# Changing a minibinder against a Parcubacteria peptidase

The target is a peptidase from the Parcubacteria group, possibly a single domain of it.

Target sequence: MTKYVLHGGFTSPKNEWNRTFYEEIGRDVPDGGTVLLCYFASQDDDNSGRVEQDSANLREQSHGKKFNFLVATKEDFVAQLAQSDAVYFRGGSTEKLLTAFRSYPNLKSLLEGKTVAGSSAGAYMLSTFCAAHSTSEAREGLGILPLRLICHSESAELPPSVQSVAELQKLDKNLELVVLKDFAWKVLRI

Starting binder sequence: MLNLPAGPKTIEEARRILLSFVSESRRSPDFDLQAVIDEIRKQFDRYLPDSPAYRALQQEIFEELS

Backbone model:
Amino acid sequence: MTKYVLHGGFTSPKNEWNRTFYEEIGRDVPDGGTVLLCYFASQDDDNSGRVEQDSANLREQSHGKKFNFLVATKEDFVAQLAQSDAVYFRGGSTEKLLTAFRSYPNLKSLLEGKTVAGSSAGAYMLSTFCAAHSTSEAREGLGILPLRLICHSESAELPPSVQSVAELQKLDKNLELVVLKDFAWKVLRI
Amino acid sequence: MLNLPAGPKTIEEARRILLSFVSESRRSPDFDLQAVIDEIRKQFDRYLPDSPAYRALQQEIFEELS
Repeated sequence: MTKYVLHGGFTSPKNEWNRTFYEEIGRDVPDGGTVLLCYFASQDDDNSGRVEQDSANLREQSHGKKFNFLVATKEDFVAQLAQSDAVYFRGGSTEKLLTAFRSYPNLKSLLEGKTVAGSSAGAYMLSTFCAAHSTSEAREGLGILPLRLICHSESAELPPSVQSVAELQKLDKNLELVVLKDFAWKVLRI
Repeated sequence: MLNLPAGPKTIEEARRILLSFVSESRRSPDFDLQAVIDEIRKQFDRYLPDSPAYRALQQEIFEELS
């Protein structure tokens, strides 16, 4: 059984929703366990700020457990994931993240038995269909989770495009539609 | 503080400057998401063209902050 933790986006603010998001990522990671941090969605080659923020938040919510952190690289991803009890796919460009993982035909099986978190683009990648923000068309995720996903719902700053939401509502109506506002998150076990 | 030089002249120049601002802000121990958003919004509202391409750029930069 794999635990998925989907976040609607904007994980930087210190609020109760974000605090509990990081707590949930670490909940099933054992003492001495490893969390893999993946920033392939980022357009920045220097993710040290994201690493410091995410590792600090995970440590702060570890309830006394000690975690090891790995930062994902494209060259070592499969080996790093194999060593890890959890992985966090942080947001950014959905297209960039999908492009990075398009050539990993076994990603779903590599994730089995772990905690898998995704925020914004990271959550979109895990979905079957998802909304878009800078374009008018809904996107196809990797199909790891059998759902249609909207992140940043009703966001003042980064709302999904109206057209992509309308298209998404027509796609495969048998798939659950999951709607997440900024900071909101949801757990799925499959 | 974000200070666009004597106007970035192309959308790609604006993109580089804004992404650099986000990157530098994120490395600050005082990182404040809303303050960074407000400064970026000011740039788009006051100093950059109002066009579909620039509105898409704004969304791209905010996705980087997500």

Every structure and binding outcome here comes from computation, and none from measurement.

## The acidic loop and its neighbors

Taking the starting binder as the template, what is the call on Arg15Lys/Ser23Asp/Glu60Asp: keep, cut or indifferent?

Result: Cut; predicted binding worsens. In helix 1, binder Ser23 hydrogen-bonds to target Asp44, whereas Asp23 brings negative charge near target Asp44 and Asp46, probably causing repulsion. Binder Lys15 gains a hydrogen bond to target Gln43, but the shorter Asp60 loses one.

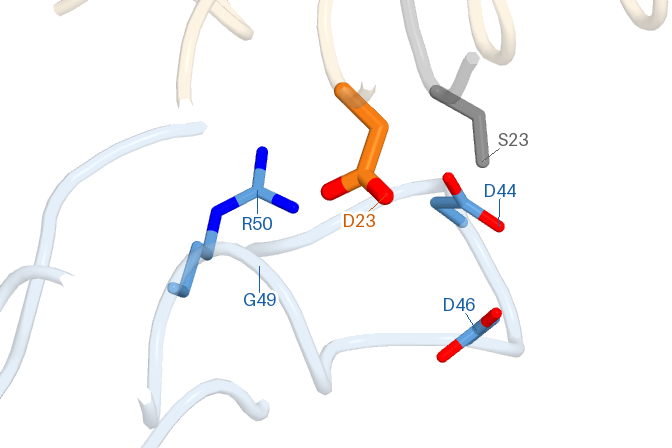
Ser23Asp is shown with the old side chain in gray, the new one in orange, and target Asp44, Asp46, Gly49 and Arg50 in blue. Each close-up shows one of several predicted models, with close polar atoms joined by dashes; a bond that most other predictions lack is treated as absent in the text.

Does the Arg15His/Glu60His/Phe62Trp design show enhanced predicted affinity over the template?

Result: No, it is greatly diminished, and no reliable bound structure emerges. In the template's helix 3, Glu60 hydrogen-bonds to target Gln43 and Phe62 rests against target Glu157 and Leu158, while Arg15 has no lasting contact. Tryptophan may be too bulky, but these changes cannot be separated.

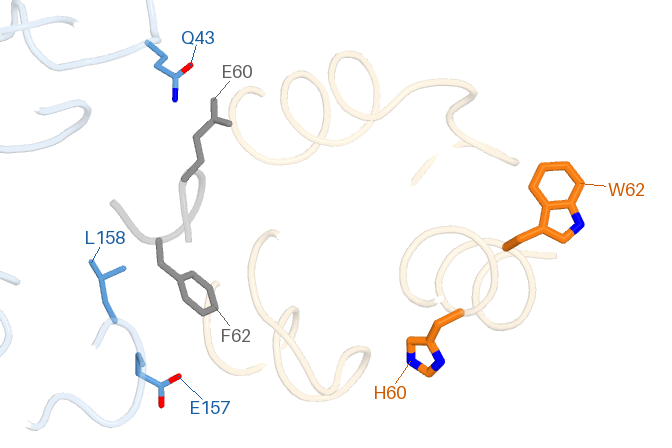
Phe62Trp and Glu60His are overlaid on the template's pose beside target Gln43, Glu157 and Leu158.

## Helix 3 and the binder's tail

After Arg41Leu/Ala56Ile/Glu64Gln, is the binder predicted to attach better than before?

Result: No, it is expected to attach far less well, and its placement is uncertain. The template has salt bridges from Arg41 in helix 2 to target Glu157, and from Glu64 to target Arg50. Neutral replacements can form neither, a plausible cause. Binder Ala56 only grazes target Ser134.

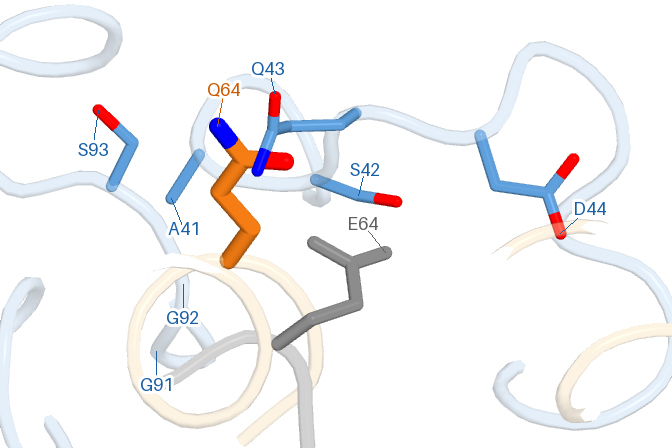
Glu64Gln is overlaid on the template's pose near target Ala41, Ser42, Gln43 and Asp44.

Does Phe31Leu/Leu65Phe sacrifice predicted binding strength?

Result: Yes, heavily, leaving no dependable model of the complex. The template's Phe31, in the loop after helix 1, lies against target Ser12, and its Leu65 brushes target Phe10. Leucine at 31 lacks the flat aromatic face, while a ring at 65 may crowd the site.

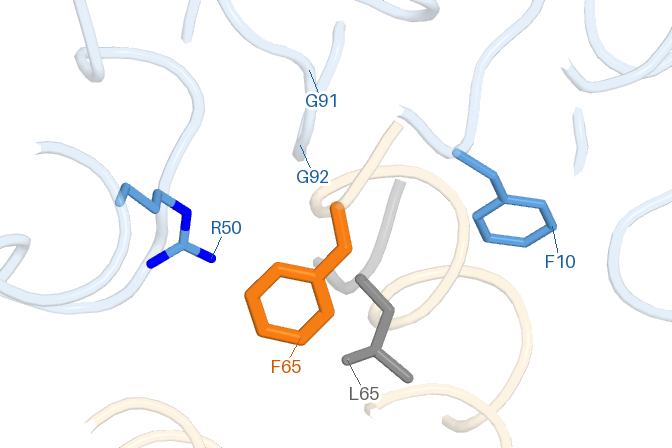
Leu65Phe is overlaid on the template's pose with target Phe10, Arg50, Gly91 and Gly92.

Keep, cut or indifferent: what is the verdict on Phe62His/Glu64Asp/Leu65Phe?

Result: Cut; predicted binding worsens sharply, with no trustworthy pose. Besides its salt bridge, the template's Glu64 hydrogen-bonds to target Ser42 and the Gln43 backbone. Aspartate retains the charge but may lack the reach. Histidine also offers target Leu158 a more polar partner than Phe62, so the cause stays open.

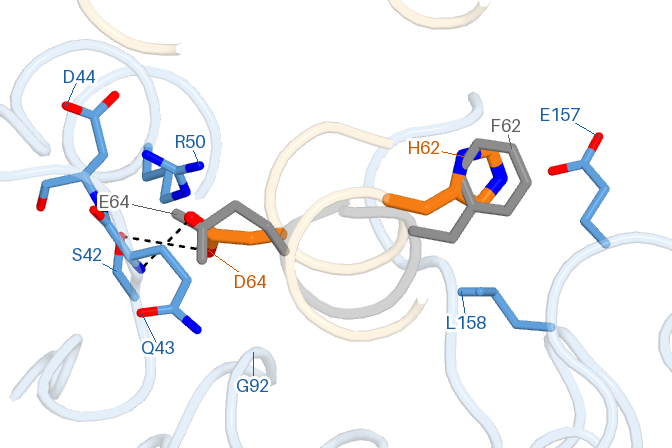
Glu64Asp and Phe62His appear with target Ser42, Gln43, Arg50, Glu157 and Leu158.

Is predicted affinity enhanced over the template by Lys9Val/Glu63Asp/Ser66Asp?

Result: No, it is diminished. Binder position 9 stays out of steady contact. Binder Asp63 trades packing against target His133 and Leu158 for a His133 hydrogen bond and contact with Gly92. The terminal Asp66 retains serine's bonds to target Ser120 and His152 but loses its backbone bond to Thr11. Sheltering an extra charge here may be costly.

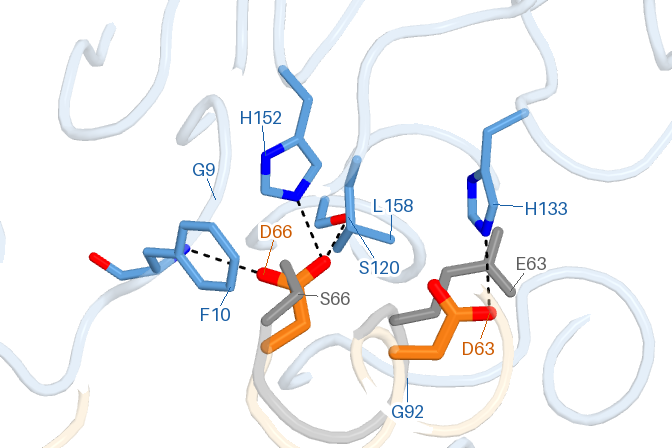
Ser66Asp and Glu63Asp appear with target Phe10, Gly92, Ser120, His133, His152 and Leu158.

## Around target Phe10, Ser12 and Leu158

Would Arg26Phe/Ile37Phe/Ser66Ala be predicted to make the binder attach better?

Result: Yes, it is expected to attach better, and this design becomes the template. Binder Arg26 hydrogen-bonds to target Ser12 but sits near the positive Arg50 and Arg90. Phe26 removes that like-charge pairing and packs against all three, plus target Gly49 and Gln53. Binder Phe37 keeps isoleucine's contact with target Glu157 and also reaches Phe10.

Binder Ala66 gives up the bonds to target Ser120, His152 and Thr11 but holds the Phe10 backbone. Charge relief and broader packing plausibly outweigh that loss, though no single change can claim the gain.

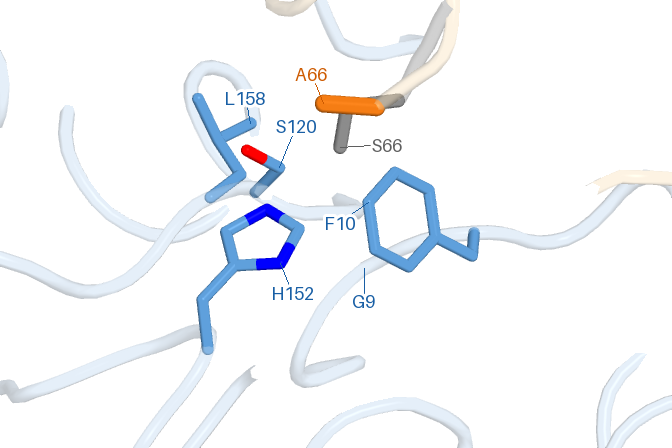
Ser66Ala appears with target Gly9, Phe10, Ser120, His152 and Leu158.

Is predicted binding strength sacrificed by Val22Asp/Leu33Trp/Glu63His?

Result: Yes, severely, and the binder finds no convincing position. In the template, Val22 skims target Arg50, Leu33 fits against target Phe10 and Pro13, and Glu63 leans on target Leu158. Tryptophan might overfill the space at 33, but either other change could contribute.

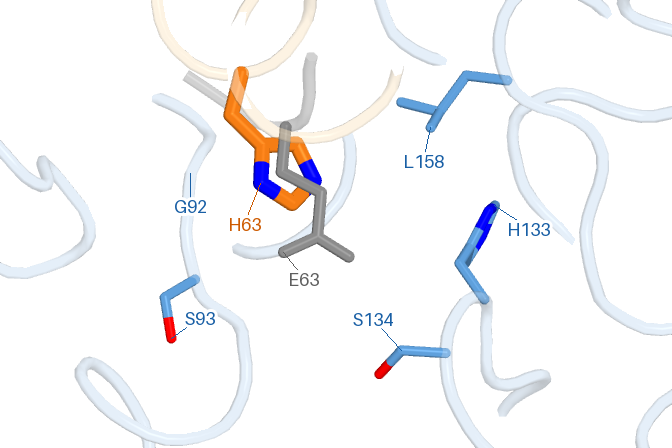
Glu63His appears with target Gly92, Ser93, His133, Ser134 and Leu158.

What call does Phe31Leu/Glu63Pro/Leu65Thr get: keep, cut or indifferent?

Result: Cut; predicted binding is much worse, and the complex cannot be modelled with confidence. The binder loses the ring at 31 that now covers target Ser12 and Pro13. Proline, lacking a backbone amide hydrogen, may distort the end of helix 3, and threonine puts a polar group near target Phe10.

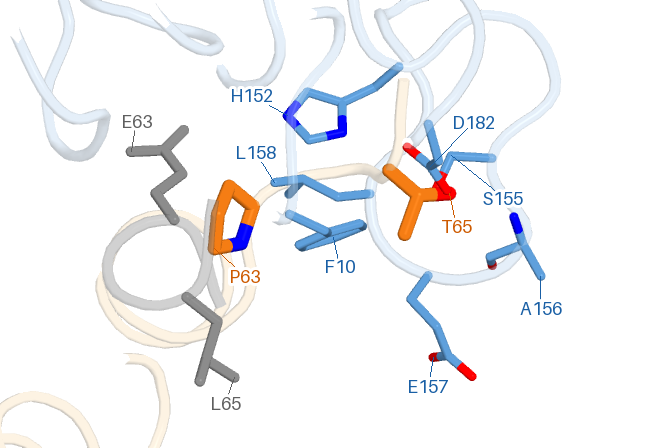
Glu63Pro and Leu65Thr are overlaid on the template's pose near target Phe10, His152, Glu157 and Leu158.

Does the Phe31Tyr/Gln59Val design have higher predicted affinity than the template?

Result: Yes, it is enhanced, and both changes pass into the template. Binder Tyr31 preserves the ring's packing against target Ser12 and Pro13. Binder Val59 replaces glutamine's hydrogen bond to the target His133 backbone with packing against His133, while still touching Ser134. A compact nonpolar group may suit that surface, although neither change is tested alone. Elsewhere, binder Leu33 reaches target Phe183, and binder Arg27 regains a salt bridge to target Asp46.

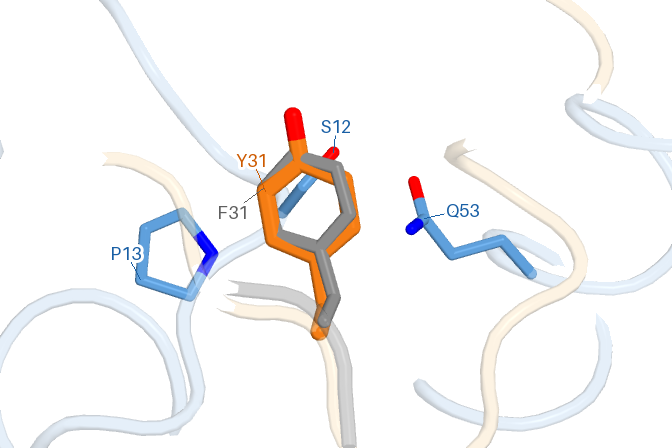
Phe31Tyr appears with target Ser12, Pro13 and Gln53.

With Leu33Val/Phe62Tyr, should the binder be expected to attach better?

Result: No, it is predicted to attach less well. Binder Leu33 spans target Phe10, Pro13 and Phe183, whereas the shorter valine reaches only Pro13. Binder Tyr62 meets target Glu157 and Leu158 just as phenylalanine does. Lost hydrophobic packing at 33 is the most visible explanation, but a cost from the added hydroxyl remains possible.

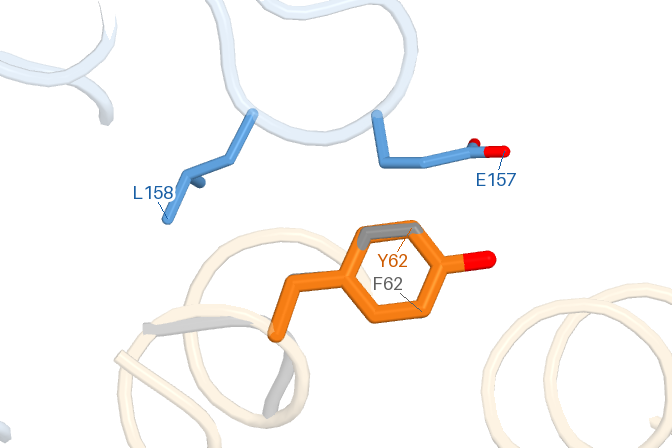
Phe62Tyr appears with target Glu157 and Leu158.

## Helices 1 and 3 and the loops facing them

Does Leu19Ala/Arg27His/Glu63Arg give up any predicted binding strength?

Result: Yes, a great deal. Binder Ala19 loses leucine's packing against target Gln43. Binder His27 forfeits the salt bridge to target Asp46 and the hydrogen bond to Ser48, bonding to Glu52 instead. Binder Arg63 adds hydrogen bonds to target Gly92, Thr94 and Ser120. These evidently do not compensate, and burying arginine's charge may carry its own cost.

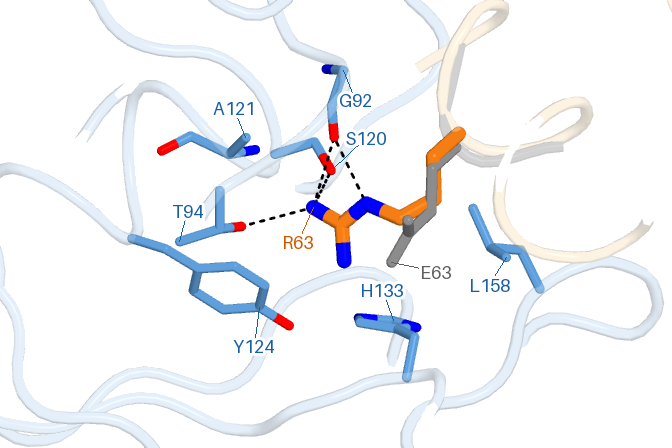
Glu63Arg appears with target Gly92, Thr94, Ser120, His133 and Leu158.

Should Leu19Phe/Phe62Tyr/Ala66Pro be kept, cut or treated as indifferent?

Result: Cut; predicted binding worsens. Binder Phe19 and Tyr62 keep their predecessors' partners. Binder Pro66 leaves target Phe10 for Thr11, Ser12 and Arg90, while binder Phe26 loses its contact with target Ser12. The shifted tail may be disturbing its neighbors.

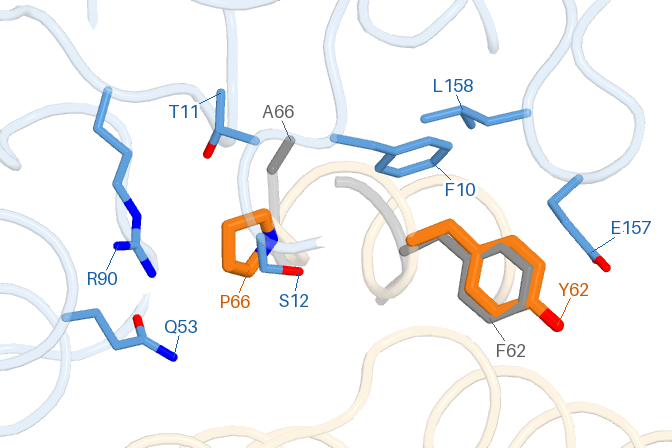
Ala66Pro and Phe62Tyr are shown with the old binder laid onto the new pose, near target Phe10, Thr11, Ser12, Arg90, Glu157 and Leu158.

Does Phe26Trp/Arg27Met/Glu64Lys raise predicted affinity above the template's?

Result: No, it falls steeply. Binder Trp26 touches target Gly49 and Arg50 but loses Ser12, Gln53 and Arg90, and binder Met27 holds no stable contact. Binder Lys64 forms a salt bridge with target Asp44 in place of glutamate's with Arg50, and loses the bonds to Gln43. One new charge pair apparently cannot replace this network.

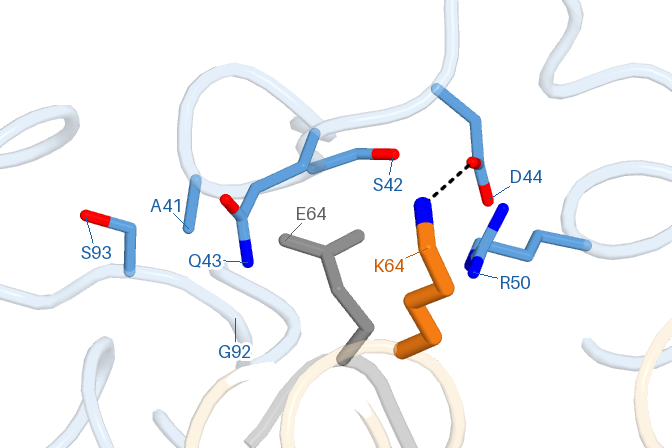
Glu64Lys appears with target Ser42, Gln43, Asp44 and Arg50.

Is the binder predicted to attach better once it carries Tyr31Leu/Phe37Tyr?

Result: No, it is expected to attach far less well. Binder Leu31 only grazes target Ser12 and Gln53 and no longer covers Pro13, while binder Tyr37 retains target Phe10 and Glu157. Leucine at 31 again accompanies a large predicted loss, suggesting that the ring matters, though this change never appears alone.

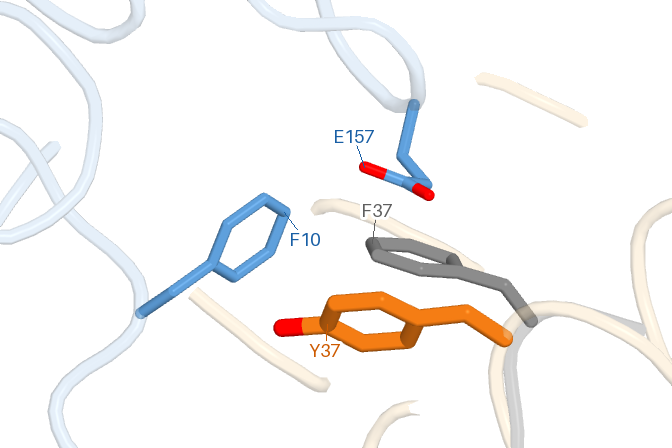
Phe37Tyr appears with target Phe10 and Glu157.

Does Leu19Val/Val59Lys/Glu60Asp come at the expense of predicted binding strength?

Result: Yes, by a wide margin, and no credible pose remains. The template's Leu19 and Glu60 both meet target Gln43, and both replacements are shorter. Lysine puts a long, charged chain where binder Val59 nestles against target His133 and Ser134. Any of these could contribute.

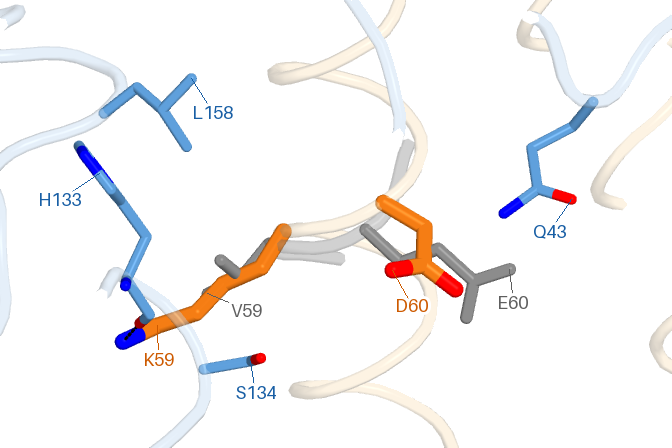
Val59Lys and Glu60Asp appear with target Gln43, His133, Ser134 and Leu158.

For Leu19Ser/Arg27Leu/Glu64Gln, is the call keep, cut or indifferent?

Result: Cut; predicted binding worsens greatly. Binder Ser19 makes only glancing contact with target Gln43 and Asp44, and binder Leu27 keeps only target Gly49. Binder Gln64 still hydrogen-bonds to target Arg50 and the Gln43 backbone, but the salt bridges at 27 and 64 are gone. Neutral hydrogen bonds seem insufficient to offset these losses.

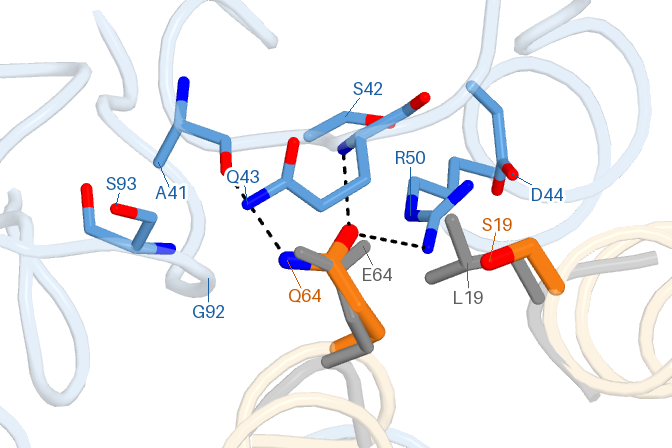
Glu64Gln and Leu19Ser appear with target Ala41, Ser42, Gln43, Asp44 and Arg50.

Does the Phe26Tyr/Val59Thr/Glu64Lys design show greater predicted affinity than the template?

Result: No, it is far lower, and the bound arrangement is unresolved. The changes at 26 and 59 introduce hydroxyls where the template's Phe26 packs by target Arg50 and Arg90 and its Val59 by target His133. Lysine again reverses the charge that pairs with target Arg50. That is a likely culprit, since every design replacing Glu64 fares badly, albeit always alongside other changes.

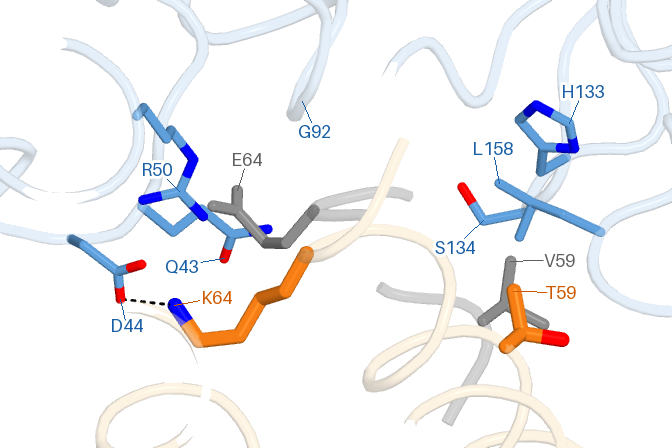
Glu64Lys and Val59Thr appear with target Gln43, Asp44, Arg50, His133 and Ser134.

## The whole interface

The best design carries Arg26Phe/Phe31Tyr/Ile37Phe/Gln59Val/Ser66Ala. It is predicted to bind far better than the starting binder, and its interface is modelled with confidence.

Final binder sequence: MLNLPAGPKTIEEARRILLSFVSESFRSPDYDLQAVFDEIRKQFDRYLPDSPAYRALQVEIFEELA

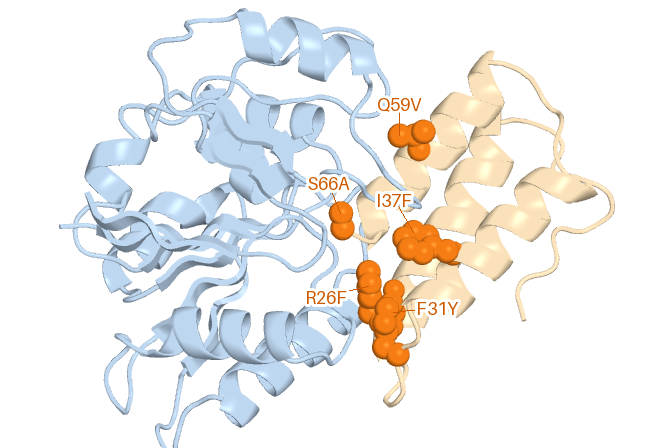
The final complex shows the target in pale blue, the binder in pale orange, and side chains that differ from the start as orange spheres.

Because the changes come in groups, each position's preference is an inference. The predictions favor an aromatic and hydrophobic patch on the binder: Phe26 beside target Arg50 and Arg90, Tyr31 over target Ser12 and Pro13, Leu33 across target Phe10, Pro13 and Phe183, and Phe37 against target Phe10 and Glu157. Along helix 3, they favor a compact Val59 at target His133 and Ser134, with Phe62 and Glu63 against target Leu158. A small terminal Ala66 suffices to hold the target Phe10 backbone.

Around this packing, they favor long side chains of complementary charge: binder Glu64 for target Arg50, binder Arg27 for target Asp46, and binder Arg41 for target Glu157. Binder Leu19 and Glu60 flank target Gln43, and the neutral binder Ser23 bonds to target Asp44 and Arg50.

The predictions argue against an acid at binder position 23, leucine at 31, shorter side chains at 19, 33 or 60, proline near the tail, and shortening, neutralizing or reversing Glu64. They favor matched charges and close packing over simply adding hydrogen bonds.